Scientist: How does a nanobody grip a mostly helical surface where acidic side chains surround patches of hydrophobic ones? That is the problem posed by this DUF1048 domain-containing protein from Actinomycetes.

The target is: MFVTDMIEQKKHFKRYKARKEQLPKPYRKVMDAVERYFWNFASAKGDSVLRLLDDTLDLMEQAAADSTAIRDIVGDDPVEFAEELMRNYPETLWIDKERERLTKTINGIAGDHDDRGPAAR

The starting nanobody is: QVQLVESGGGLVQAGGSLRLSCAASGFISNVFATRWYRQAPGKEREWVAAIMSISGNTYYADSVKGRFTISRDNAKNTVYLQMNSLKPEDTAVYYCNVIAYAPGRGLYDYWGQGTQVTVSA

The two are predicted to dock like this:
């Protein structure tokens, strides 16, 4: 990550925080909780979590303006809510990709013993 | 009863272009994003692109970035995928998806039936 990229990410996060502080308190608390969850999925390659935060904040701002109850936004499974939003930002899904890579590698080795077909490669 | 209907698929030579359309038959409230997915034979469905409902921000899978452009026409409830510089590996059924939230449910998806894109060498 270049120094200029880090400066722009810090400016971006500062703008995001200022917007988040304008939310009514119940929605701001939800945003704080999902933000903390999302940061666990940051990758070294880019700022996908910052874009995810902006788009999630857009959703929370609209829901607050409409007075939508928190449960009606989040549903009964807050982790599934957060993860469904993440599905639009593939760089946040790096651990699922690593799980798939591990599975494919080992299945290829275990099936490659006596079979040199294209699927084994 | 809202339906998503994809169109614009077909057979095209490598290097060619197609424009896919996804039209909604009615109003969907509280949309987070409209997305394109694709599924090649024998593969899992993969995310291709998204356009965020509120901001209009767009996101792309690395495999299509720079070649595909997602856009929307809100007056027609239609989202487009312009596909340029097509490659044989882009051959798949392309699906439109809308993700929205609803009272009592949280986030959920609408899916279209898909449109075939075939890119010959």
């Amino acid at each position: 990550m270049f120094v200029t990229d880090m400066i722009e990410q810090k400016k971006h996060f500062k703008r995001y925080k200022a917007r988040k502080e304008q939310l009514p308190k119940p929605y701001r608390k939800v945003m704080d909780a999902v933000e903390r969850y999302f940061w666990n999925f940051a990758s070294a390659k880019g700022d996908s979590v910052l874009r995810l935060l902006d788009d999630t904040l857009d959703l929370m701002e609209q829901a607050a303006a409409d007075s939508t109850a928190i449960r009606d936004i989040v549903g009964d499974d807050p982790v599934e809510f957060a993860e469904e939003l993440m599905r639009n930002y593939p760089e946040t899904l790096w651990i699922d990709k690593e799980r798939e890579r591990l599975t494919k590698t080992i299945n290829g080795i275990a099936g490659d013993h006596d079979d040199r077909g294209p699927a084994a490669r | 009863q809202v339906q998503l209907v994809e169109s614009g698929g077909g057979l095209v030579q490598a290097g060619g272009s197609l424009r896919l359309s996804c039209a909604a038959s009615g109003f969907i409230s509280n949309v987070f994003a409209t997305r394109w997915y694709r599924q090649a034979p024998g593969k899992e469905r993969e995310w291709v692109a998204a356009i965020m409902s509120i901001s209009g921000n767009t996101y792309y899978a690395d495999s299509v970035k720079g070649r595909f452009t997602i856009s929307r026409d809100n007056a027609k409830n239609t989202v487009y995928l312009q596909m340029n510089s097509l490659k044989p590996e882009d051959t798949a059924v392309y699906y439109c998806n809308v993700i929205a939230y609803a009272p009592g449910r949280g986030l959920y998806d609408y899916w279209g039936q898909g449109t075939q894109v075939t890119v010959s060498a």

Colleague: It has to cover the hydrophobic patches while accommodating the charges beside them. All structures and outcomes here are computed, and no affinity is measured. Numbering runs sequentially along each chain, with no antibody scheme.

Scientist: Does R35N, in the binder's CDR1, compromise recognition of the target?

Colleague: Yes, predicted recognition is compromised. Arginine forms a salt bridge with target E84 and a hydrogen bond to target N88. Asparagine keeps only the hydrogen bond, and binder I54 loses touch with target Q62. New contacts elsewhere apparently don't compensate, so R35 stays.

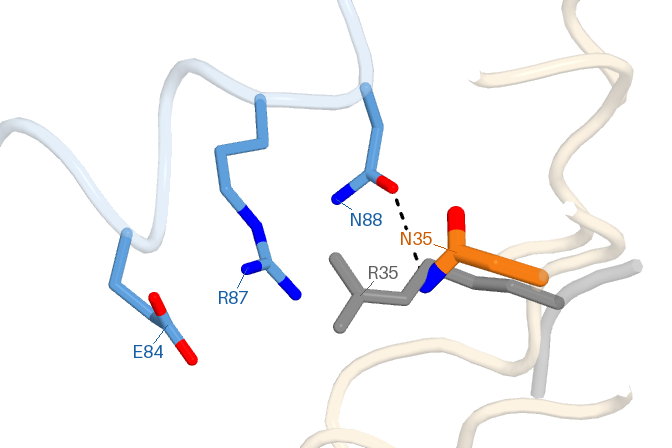
R35N near target E84, R87 and N88, with the old side chain gray, the new one orange and target residues blue. Only one of the repeated predictions is pictured each time, with dashes for its possible hydrogen bonds; the text goes by what most predictions agree on, which may be fewer bonds.

Scientist: Will S55M, in CDR2, let the binder engage the target more strongly?

Colleague: No, far less strongly, by prediction. Serine just grazes target D55 and D58, and methionine grazes only D58. That small difference doesn't explain the drop, though a long nonpolar chain may fit poorly beside these acids.

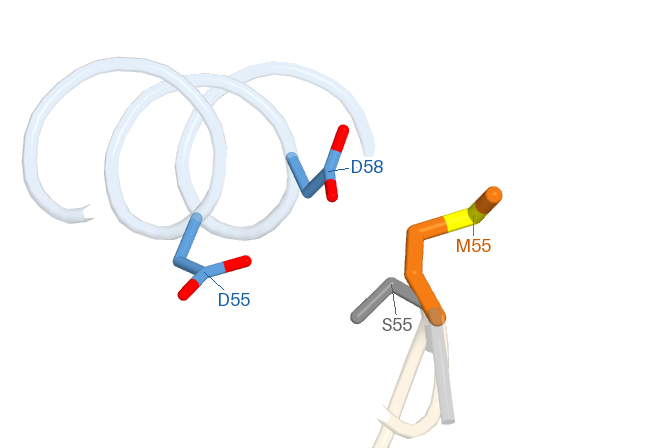
S55M beside target D55 and D58.

Scientist: I only have budget for variants that improve binding. Does I54G, next door, qualify?

Colleague: It doesn't; predicted binding falls sharply. Isoleucine rests against target D58 and Q62, whereas glycine hardly reaches D58. Removing the side chain probably leaves that surface uncovered and loosens the loop, despite new hydrogen bonds from CDR3.

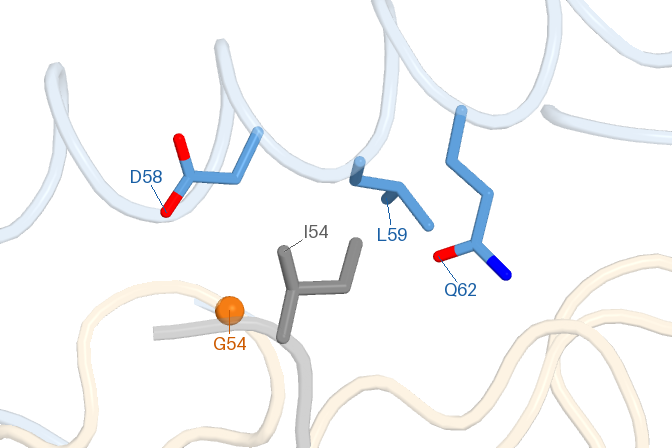
I54G with target D58, L59 and Q62.

Scientist: Does recognition suffer with F32I, in CDR1?

Colleague: Yes, it suffers in the model. The ring lies against target D55, L59 and L85. Isoleucine keeps the leucines but misses D55, and binder L107 loses target L85. A branched chain seems to fill this space less well than a flat ring.

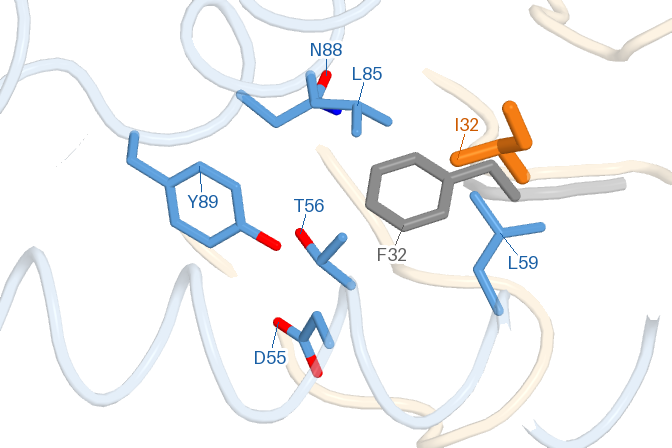
F32I among target D55, L59, L85 and their neighbours.

Scientist: Will Y101R, in CDR3, strengthen engagement?

Colleague: No, predicted engagement is much weaker. Arginine touches target L59 and I73 just as tyrosine does, while binder P103 comes away from target D72. Placing a charge against those hydrophobic residues is probably costly, even with acids nearby.

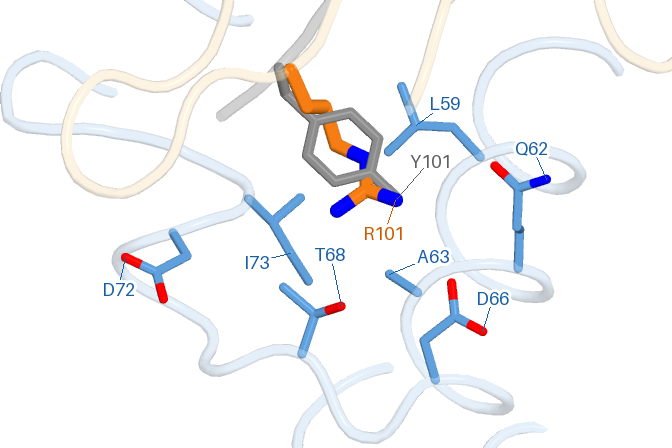
Y101R with target L59, D72, I73 and surrounding residues.

Scientist: Does R35M earn a place in my budget?

Colleague: It doesn't; predicted binding goes far down. Methionine cannot reproduce arginine's salt bridge to target E84, but the complex has no reliable modelled arrangement, so its contacts can't tell us the cause. The starting sequence remains the best design so far.

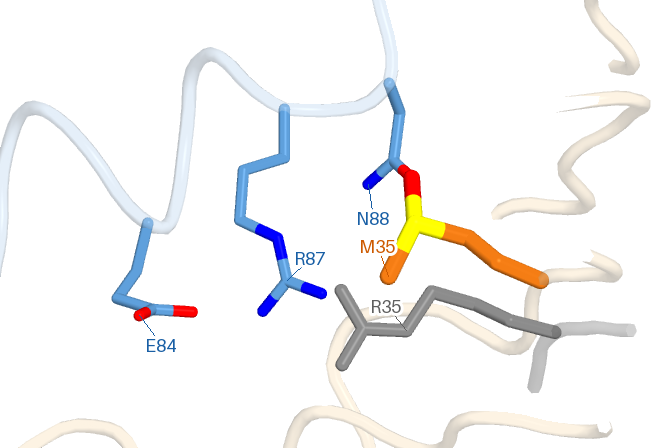
R35M with target E84, R87 and N88.

Scientist: Does R35P compromise recognition?

Colleague: No, predicted recognition improves. Proline gives up the salt bridge and hydrogen bond and nestles against target N88. Binder W47 now hydrogen-bonds to N88, and binder A50 touches it too. So the salt bridge is dispensable, although removing it isn't enough, as asparagine and methionine show. Perhaps the compact, rigid ring lets its neighbours close around N88. This becomes the best design so far, and P35 carries forward.

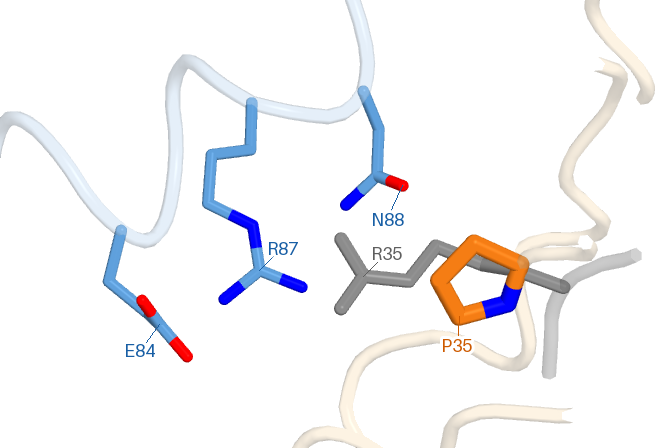
R35P with target E84, R87 and N88.

Scientist: On that background, will S55L make the binder engage more strongly?

Colleague: No, far less strongly in the prediction. Serine's light touch on target D55 and D58 gives way to a complex that can't be placed with confidence. As with methionine, nonpolar bulk may be the trouble.

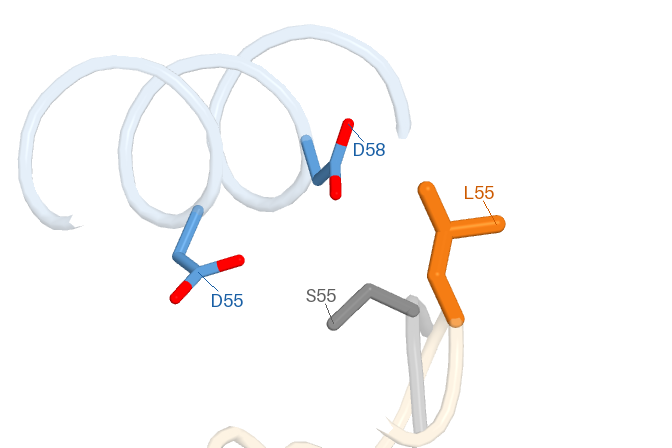
S55L beside target D55 and D58.

Scientist: Is L107P, in CDR3, worth funding as an improvement?

Colleague: It isn't; computed binding drops steeply. Leucine spans target F81, E84 and L85. Proline keeps F81 and picks up V74 but loses E84 and L85. It probably covers the patch less well, and it may distort the loop.

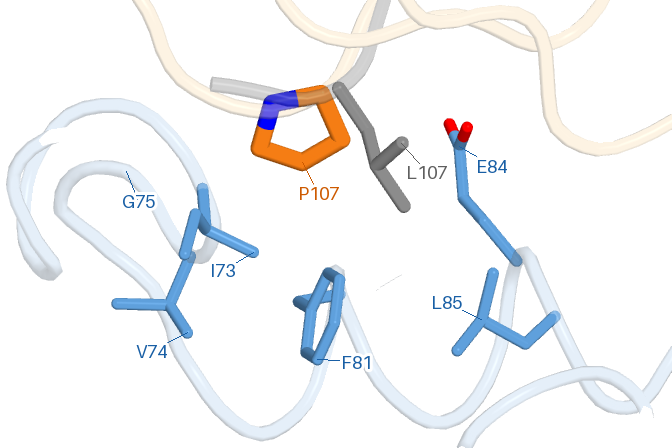
L107P with target V74, F81, E84, L85 and nearby residues.

Scientist: Does S55A harm recognition?

Colleague: No, predicted recognition is essentially unaffected. Alanine only brushes target D58, and binder N57 gains a hydrogen bond to target D55. Given the methionine and leucine results, small size seems to matter more than serine's hydroxyl. With no clear gain, S55 stays.

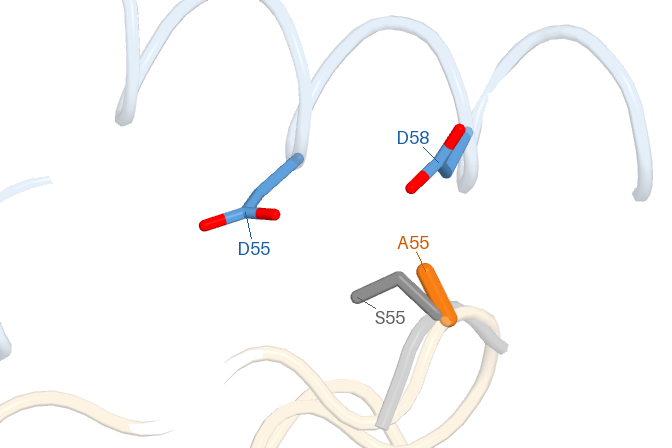
S55A beside target D55 and D58.

Scientist: With P35 in place, will F32I give stronger engagement?

Colleague: No, the modelled engagement is far weaker. Of phenylalanine's target partners D55, L59 and L85, isoleucine keeps only L59. Binder P35 and M52 also lose target N88, and binder L107 loses target L85, despite new CDR2 hydrogen bonds to target D55. The ring appears to support packing well beyond its own position.

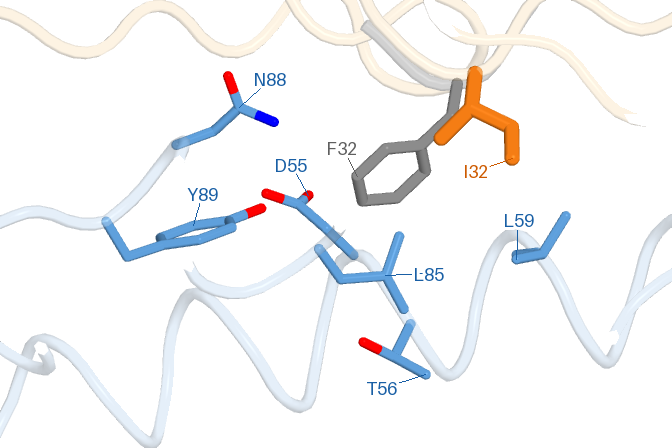
F32I with target D55, L59, L85, N88 and their neighbours.

Scientist: Would L107E qualify for my budget?

Colleague: It wouldn't; expected binding goes down heavily. No trustworthy arrangement emerges, so the explanation is an inference. Leucine's place against target F81, E84 and L85 would put glutamate on a hydrophobic patch and beside a like charge.

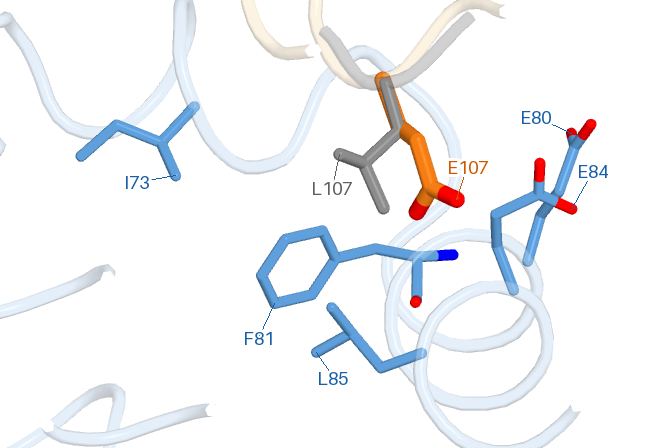
L107E laid onto the earlier design's pose, with target F81, E84, L85 and nearby residues.

Scientist: Does D109W, in CDR3, compromise recognition?

Colleague: Yes, it does in the prediction. Aspartate sits near the like charge of target E84, but in the best design so far it also forms a salt bridge with target R87. Tryptophan leans on E84 and forfeits that bridge, while binder P35 loses target N88. Those losses seem to outweigh any relief from repulsion.

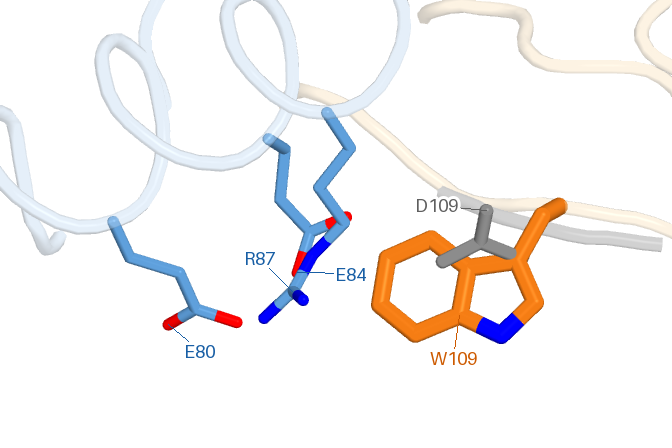
D109W with target E80, E84 and R87.

Scientist: Will Y101I let the binder engage more strongly?

Colleague: Yes, it is predicted to engage more strongly. Isoleucine meets target L59 and I73, as both tyrosine and arginine do, so contacts alone don't explain the gain. A compact, wholly nonpolar chain plausibly suits them better. Elsewhere, binder D62 moves away from target E91 while binder E44 approaches target E100, trading one like-charge pairing for another. I101 joins P35 in the best design so far.

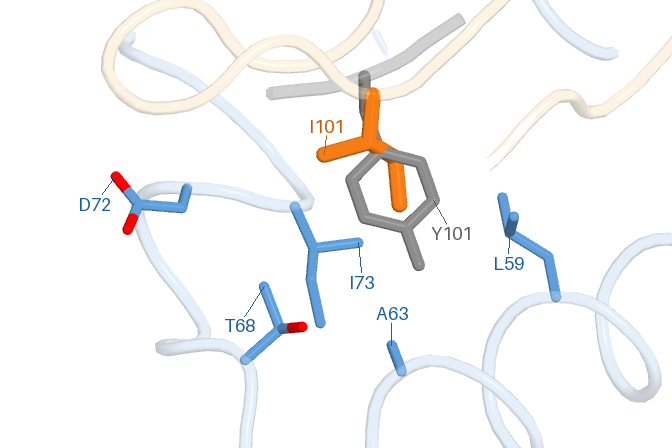
Y101I with target L59, I73 and surrounding residues.

Scientist: Does G106T, in the same loop, make my budget?

Colleague: It doesn't; predicted binding is much lower. Glycine makes a backbone-to-backbone hydrogen bond with target D72. Threonine bonds to the backbone of target V74 instead, and binder Y59 loses its packing against target D55. A branched residue may disturb a loop shape that glycine adopts easily.

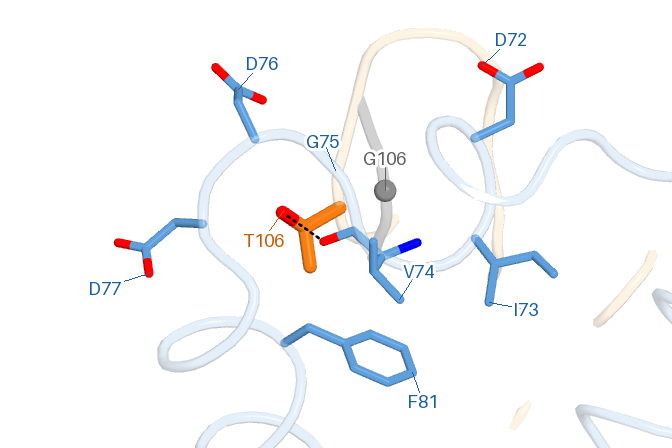
G106T with target D72, V74 and neighbouring residues.

Scientist: Does I99F, also in CDR3, impair recognition?

Colleague: Yes, severely, in the model. Isoleucine sits against target E84, while phenylalanine contacts target R87 instead. The larger ring may not fit the space that isoleucine occupies, so I99 stays.

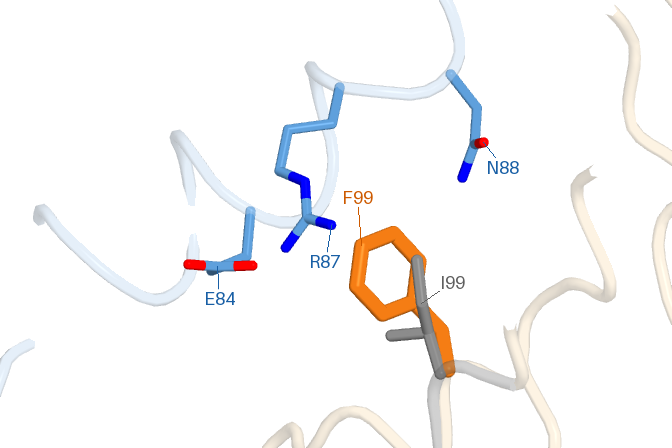
I99F with target E84, R87 and N88.

Scientist: Which design comes out best overall?

Colleague: The one carrying R35P and Y101I. It is predicted to bind better than the start, and its interface is modelled with confidence.

Its sequence is: QVQLVESGGGLVQAGGSLRLSCAASGFISNVFATPWYRQAPGKEREWVAAIMSISGNTYYADSVKGRFTISRDNAKNTVYLQMNSLKPEDTAVYYCNVIAIAPGRGLYDYWGQGTQVTVSA

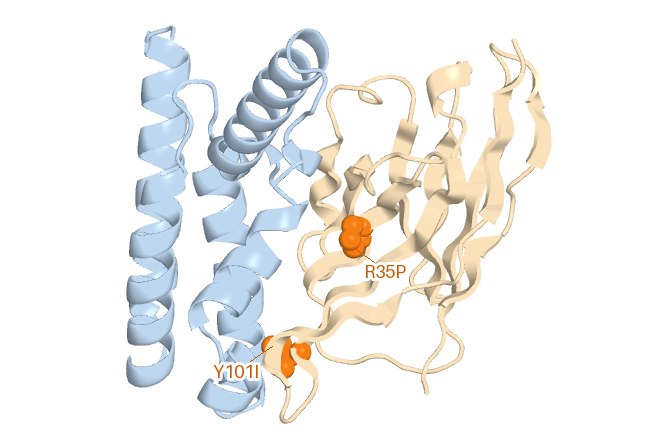
The final complex, with the target pale blue, the binder pale orange and side chains that differ from the start as orange spheres.

Scientist: So what does this target want from a binder?

Colleague: The predictions favor well-fitted nonpolar side chains on its hydrophobic patches: aromatic F32 against target L59 and L85, I101 against target L59 and I73, and L107 against target F81 and L85. Binder I54 covers target D58 and Q62, and binder I99 rests on target E84. Around target N88, they favor proline at binder position 35, alongside W47, A50 and M52.

Polar contacts complete the modelled interface. Binder Y59 hydrogen-bonds to target D55, the backbones of binder G104 and G106 bond to target D72, and binder D109 pairs with target R87.

On the binder, the predictions favor keeping position 55 small and position 106 as glycine. They argue against charge at 101 or 107, proline at 107, large rings at 99 or 109, and trimming the side chains at 32 or 54.